The target is an excisionase family DNA binding protein from Pseudonocardiaceae.

Target sequence: MSLEVLNNSIRDDRVEPEDEPCRTDLPRPIVLTVKEACQVLRISRWTLYDLIRARAIETITIGRSRRIPVSSVSKYIERRLAEDLQ

Starting nanobody, numbered sequentially along the chain: QVQLQESGGGLVQAGGSLRLSCAASGHTASSNYDGWFRQAPGKEREFVGAIIVVVEFTSYADSVKDRFTISRDNAKNTVYLEMNNLKPEDTAVYYCAALLSRVDPNGEARFYSYWGQGTQVTVSS

This is the structural model for those sequences.
């Protein structure tokens, strides 16, 4: 449900098997992998890490894995839109 | 060049409902992010809600949560804001916005923001 739903909207290279989204009954994803965040924003990993290093996008770490909350992506975009009004 | 046009604004009584539309023209690709903002007289423009269609994510300002719903019709390239149980404090000019990102050959992101001209919503007692 999670990754299969995304295939209709995002190109998926299928490099990794799906994460085990045991909570498929929830209405929306909470966090994204680095790959998923790049796909949502349509940017390179290089650019995403630049944004993370600049603290433009907040992330969390679970073990050795970086995850990007969807809310962080949304807030970054919200701020970019507000700045462009100027 | 993407152009956004809001429609559906007008005068409505408190407790009423209104549906705003934001039609995009000038390209056929879906935006990465579609947002609604509003600005009341004498106030700063404020966030109302947003949708990121590709991950089926919506978010709303606390003041409109549970009363407003954002949806998108990809075939019509149109974003909707369904506003229910309207209050006089919802009176404002409502703007839709879209953000597109493109990556150049060097991997550099280039972001393009687009805004509509705004549509007035007036909620009377």

All structures and binding changes described here are computed predictions, not measurements.

## Candidate 1: I52L

With I52L, in the binder's CDR2, predicted binding is weaker. Leucine has the same size and hydrophobic character as isoleucine but branches farther from the backbone. Neither version is placed reliably on the target, so contacts cannot explain the loss. The starting sequence remains the working design.

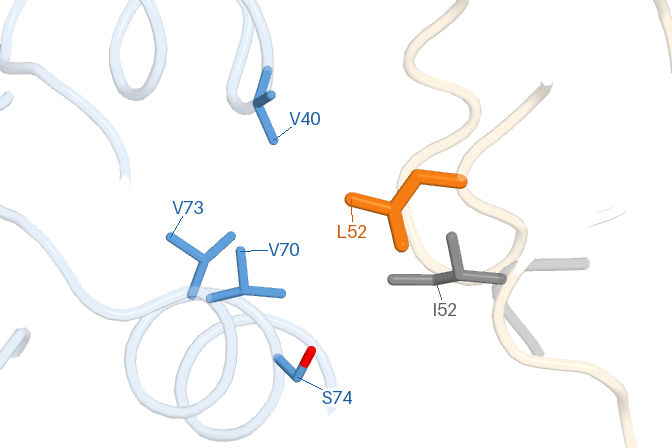
I52L near target V40, V70, V73 and S74, with the old side chain in gray, the new one in orange and target residues in blue. These views use one predicted model apiece and draw its polar contacts as dashes; some don't hold up in repeat predictions, and the text doesn't count them.

## Candidate 2: V55L

V55L, also in CDR2, leaves predicted binding about the same. The longer leucine lies against target L32, V40 and V70, a nonpolar group that suits it chemically. The valine has no dependable placement for comparison, so we cannot tell how much of this packing is new. The substitution is not kept.

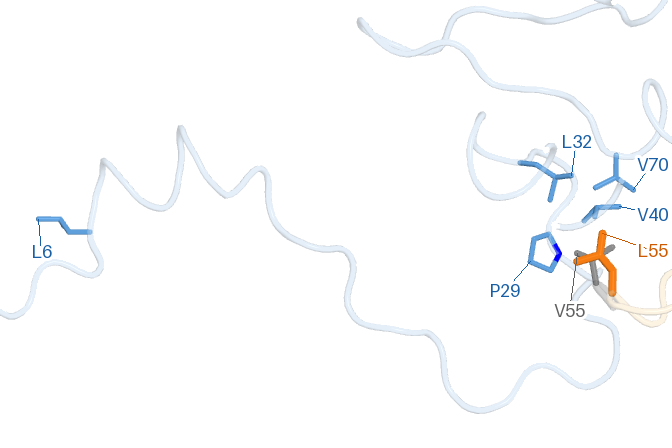
V55L with target L32, V40 and V70.

## Candidate 3: F57L

The CDR2 substitution F57L is expected to reduce affinity. It replaces a flat aromatic ring with a smaller aliphatic side chain. The binder's position is uncertain both before and after, so the decline cannot be traced to a particular contact. F57 stays.

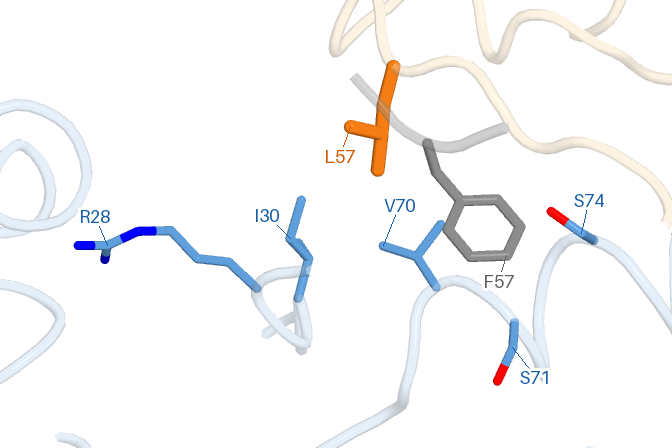
F57L with target R28, I30, V70, S71 and S74.

## Candidate 4: G107S

G107S, in CDR3, has no appreciable effect on the modelled interface. Serine adds a hydroxyl and allows the backbone less freedom than glycine does, but the complex still has no well-defined arrangement. The working design keeps glycine.

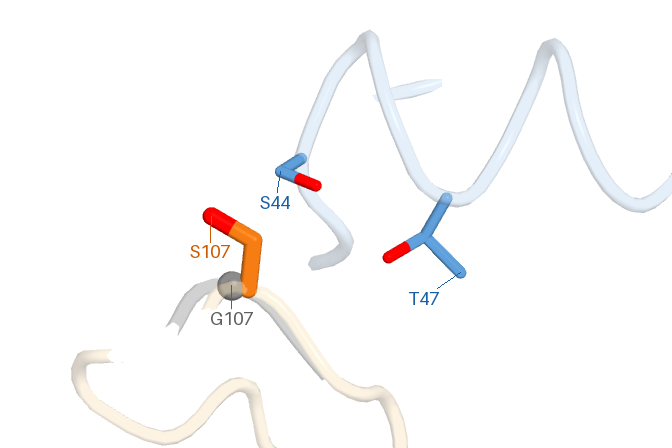
G107S with target S44 and T47.

## Candidate 5: G107Y

When the same CDR3 position receives G107Y, the modelled interface deteriorates. Since serine is tolerated, the bulk of tyrosine is a more plausible cause than the loss of glycine itself. That is only an inference, because neither complex is reliable enough to show a clash. Tyrosine is not adopted.

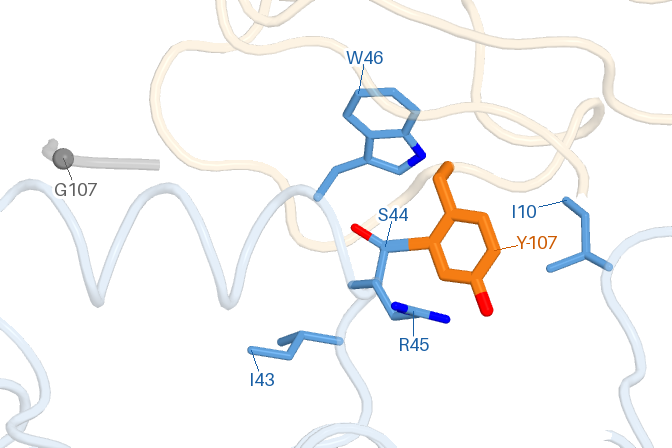
G107Y with target I43, S44, R45 and W46, the old binder superimposed on the new pose.

## Candidate 6: S101D

Predicted binding is essentially unchanged by S101D in CDR3. A small neutral side chain becomes a negatively charged one, and the docking remains unresolved. A neutral result in so uncertain a complex says little about what the position prefers. S101 is retained.

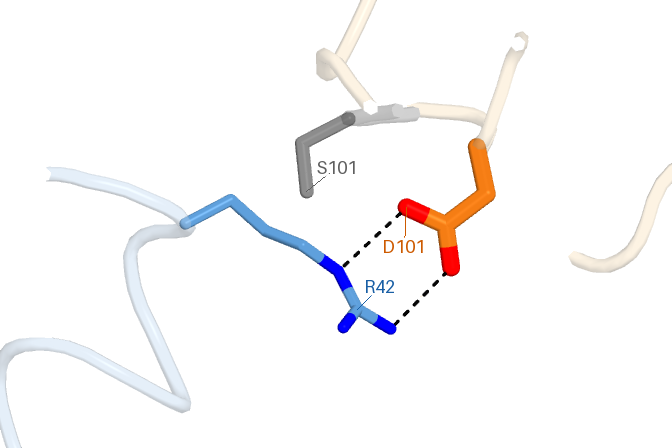
S101D with target R42, the old binder superimposed on the new pose.

## Candidate 7: S113K

S113K, near the end of CDR3, is expected to leave affinity much as it is. Lysine brings length and a positive charge, but with no trustworthy pose for either version, we cannot assign it a partner on the target. It is set aside.

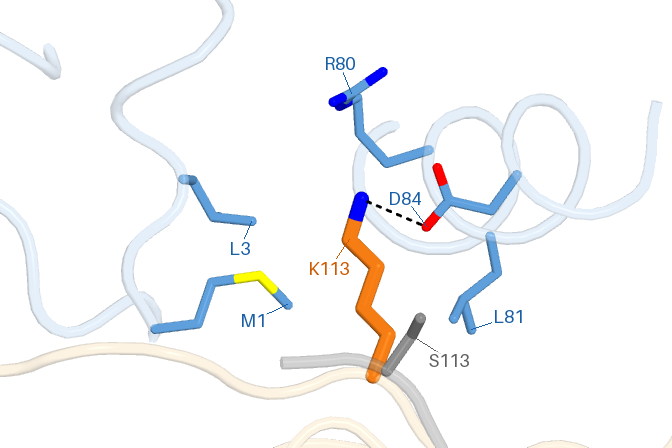
S113K with target R80, L81 and D84, the old binder superimposed on the new pose.

## Candidate 8: S113N

With S113N, the modelled interface again holds steady. Asparagine's neutral amide can both donate and accept hydrogen bonds, yet it does no more than lysine to settle the binder on the target. The working design is still the starting sequence.

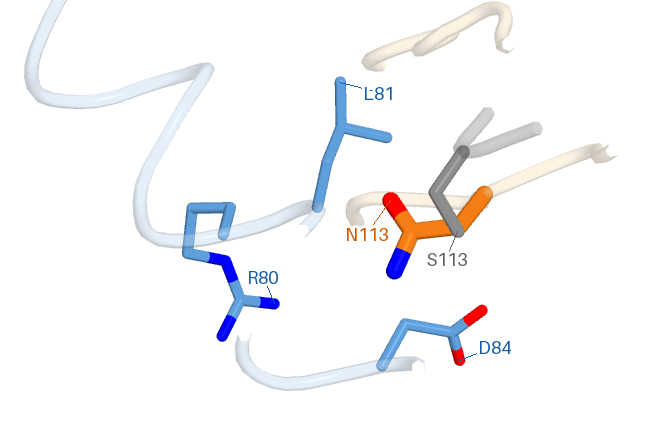
S113N with target R80, L81 and D84.

## Candidate 9: L99F

L99F, in CDR3, is predicted to boost binding greatly. Whereas the leucine version has no reliable pose, F99 rests against I77 and R80 on a target helix. A broad aromatic ring suits such a surface, since it can cover both the branched isoleucine and the long arginine side chain.

This packing probably anchors the binder, and from here we can compare contacts before and after each change. L99F enters the working design.

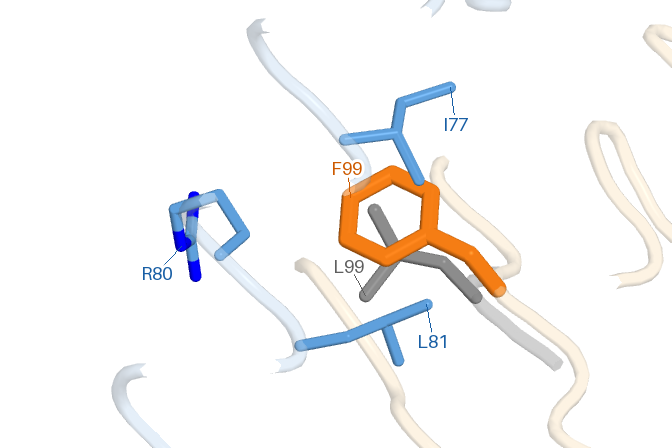
L99F with target I77, R80 and L81.

## Candidate 10: N32D

Predicted binding is much weaker with N32D in CDR1. Binder N32 hydrogen bonds to the backbone of target V40 and lies against R42. Aspartate keeps the R42 contact and forms a salt bridge with it, but loses the backbone bond.

A salt bridge does not guarantee a gain. A carboxylate is costly to remove from water, and here it would sit near the nonpolar target residues V40 and L41, a cost that may outweigh the charge pairing. The working design keeps N32.

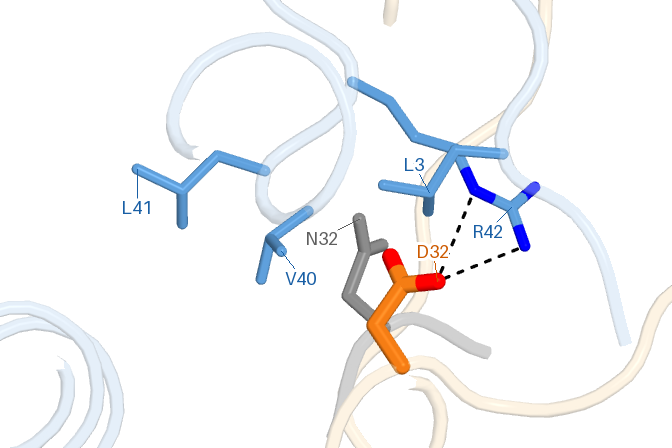
N32D with target V40, L41 and R42.

## Candidate 11: S101V

S101V is predicted to diminish binding sharply. In the working design, this CDR3 serine hydrogen bonds to the backbone of target L41. Valine has no hydroxyl and simply leans on target R42, while binder Y33 loses its contact with target S74.

The likely lesson is that this spot benefits from a small polar group able to reach the target backbone. The neutral result for S101D does not test this idea, since that complex has no settled pose. Serine stays.

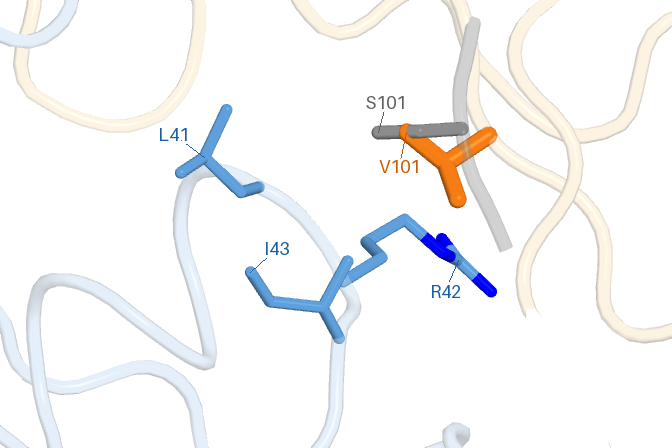
S101V with target L41, R42 and I43, the old binder superimposed on the new pose.

## Candidate 12: F57Q

F57Q makes little difference to predicted binding. The CDR2 phenylalanine touches target V70 and S71; glutamine keeps V70 and trades S71 for I30. Elsewhere, binder Y33 gains packing and a hydrogen bond with target E78.

These changes may offset one another, but the ring at position 57 appears dispensable in this pose. The substitution is not carried forward.

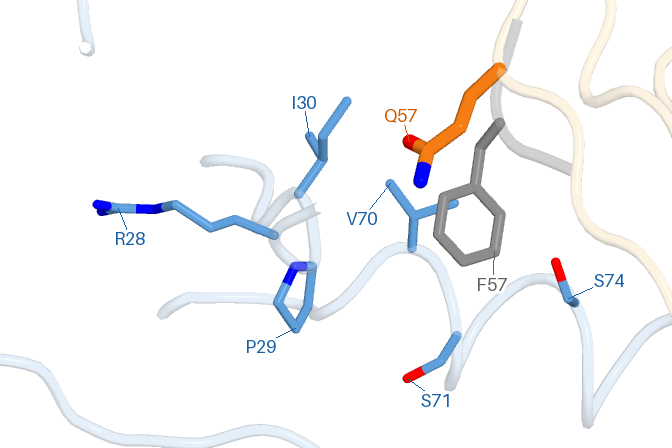
F57Q with target I30, V70 and S71.

## Candidate 13: A109L

With A109L in CDR3, the modelled interface deteriorates severely. Alanine sits against target I43 and T47, and leucine touches the same residues, while binder V55 picks up a contact with target V70.

The contacts alone do not explain so large a loss. One possibility is that a bulky, wholly nonpolar side chain fits poorly beside the hydroxyls of target S44 and T47. The working design retains alanine.

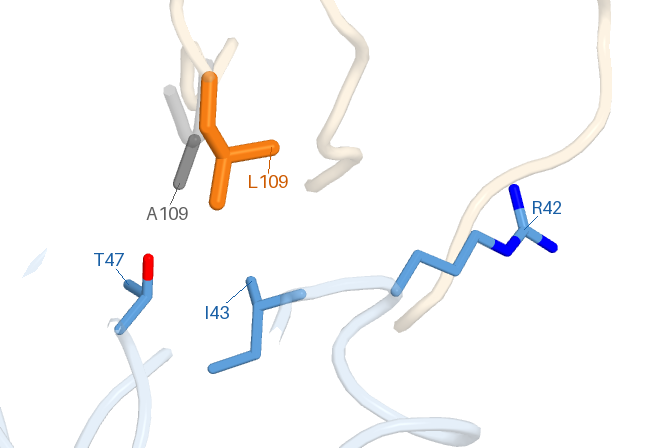
A109L with target R42, I43 and T47.

## Candidate 14: F57Y

Expected affinity is about level after F57Y. Tyrosine preserves phenylalanine's packing on target V70 and S71 and extends to S74, but its hydroxyl forms no hydrogen bond with the target. Together with the glutamine result, this suggests a tolerant position where extra contact brings little. F57 remains.

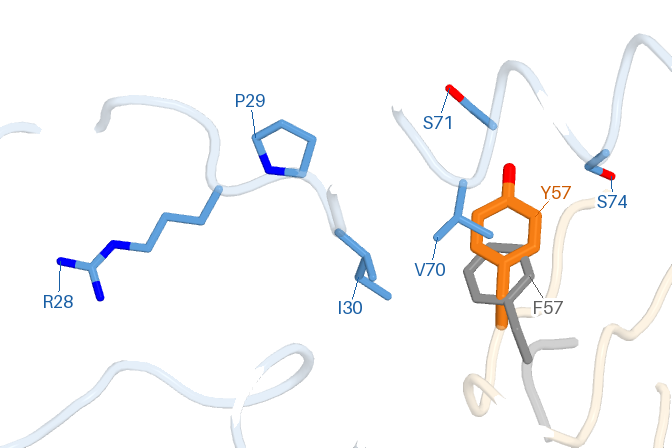
F57Y with target V70, S71 and S74.

## Candidate 15: N32V

N32V, in CDR1, is expected to enhance affinity. Valine gives up asparagine's hydrogen bond to the backbone of target V40, keeps the contact with R42 and adds packing on L41. Aspartate and valine both lose that bond, with opposite outcomes, so the bond is unlikely to be decisive. The site seems to favor a compact hydrophobic group over a charged one.

The interface also shifts. Binder Y33 leaves target S74 to pack against and hydrogen bond with E78, and binder S101 gains contact with target R42. Binder I52 and F57 lose their packing on target S74 and S71, respectively. The Y33 bond also appears with F57Q without a net benefit, so it probably does not account for the gain alone. N32V joins L99F in the working design.

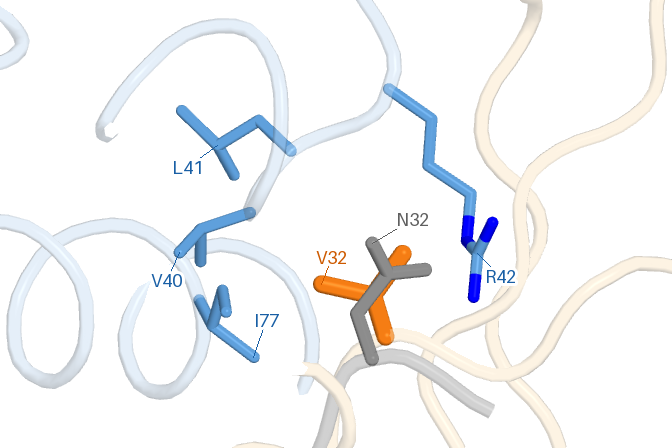
N32V with target V40, L41, R42 and I77.

## Candidate 16: A109D

Predicted binding is stronger with A109D. In the current working design, this CDR3 alanine touches only target I43. Aspartate packs on I43 and T47 and hydrogen bonds to the backbone of S44 and to the side chains of S44 and T47. Binder F111 also gains contact with target L51.

A carboxylate is well suited to accepting hydrogen bonds from backbone NH groups and hydroxyls, which this junction of loop and helix offers. Leucine can make none of these bonds, so polarity and fit appear to matter more here than added size. Unlike D32, this aspartate probably finds enough partners to repay its removal from water. A109D is carried forward.

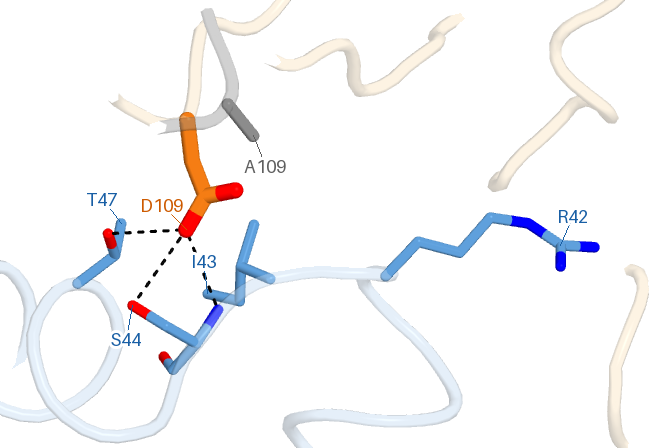
A109D with target I43, S44 and T47.

## Candidate 17: I52L

I52L, now made alongside N32V/L99F/A109D, leaves predicted binding essentially unchanged. The CDR2 isoleucine only grazes target V40, V70, V73, S74 and I77, whereas leucine packs against V40, V73 and S74. Meanwhile, binder Y33 regains target S74 but loses its packing and hydrogen bond with E78.

The gain at one position may cancel the loss at the other. The same substitution is unfavorable in the starting sequence, which shows how a predicted effect can depend on the rest of the design. I52 is kept.

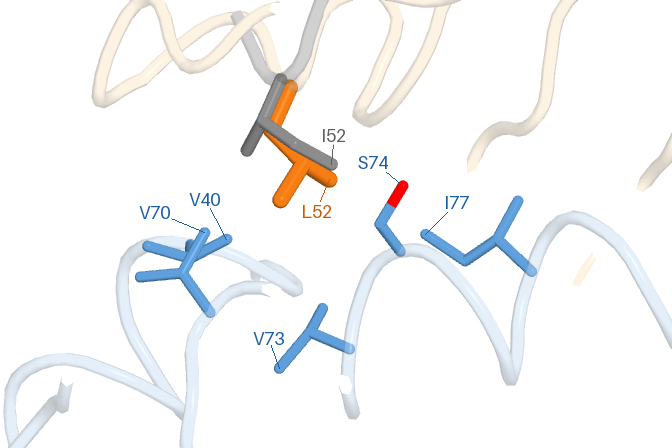
I52L with target V40, V70, V73, S74 and I77.

## The resulting design and what the target favors

The best design carries N32V/L99F/A109D. Its predicted binding is far stronger than that of the starting nanobody, and its interface is modelled with confidence.

Final sequence: QVQLQESGGGLVQAGGSLRLSCAASGHTASSVYDGWFRQAPGKEREFVGAIIVVVEFTSYADSVKDRFTISRDNAKNTVYLEMNNLKPEDTAVYYCAAFLSRVDPNGEDRFYSYWGQGTQVTVSS

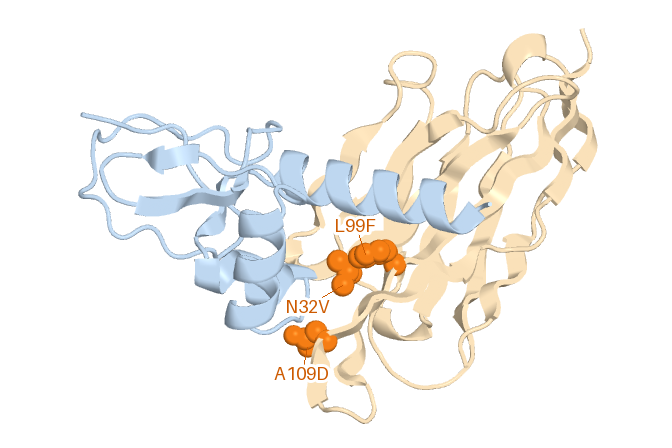
The whole final complex, with the target in pale blue, the binder in pale orange and the side chains that differ from the start as orange spheres.

The predictions favor hydrophobic and aromatic cover for the target helix running through I77, R80, L81 and L85. Binder F99 on I77 and R80 gives the largest predicted gain. Around it, binder Y33 covers I77, E78 and L81 and hydrogen bonds to E78, while F111 bridges target Y76 and R80 to L41, I43 and L51. The binder's framework contributes too, with F37 and W115 on L81, R45 and W115 on L85, and F47 on E78. Binder S113 adds a hydrogen bond to target D84. These supporting roles are read from the modelled structure rather than established by substitution.

Along the target's V40 to T47 stretch, the predictions favor chemistry matched to each spot. Binder position 32 does best with a compact hydrophobic residue against L41 and R42. Position 101 favors a small hydrogen-bonding side chain, with serine reaching the backbone of R42 in the final model. Position 109 favors aspartate, which accepts hydrogen bonds from S44 and T47. The backbones of binder S30 and S31 also bond to target R42.

CDR2 lies against target V40 and V70, and none of the substitutions tried there improves predicted binding. The predictions argue most strongly against aspartate at binder position 32, even with a salt bridge available, and against valine at 101 or leucine at 109, where nonpolar side chains occupy sites suited to hydrogen bonding.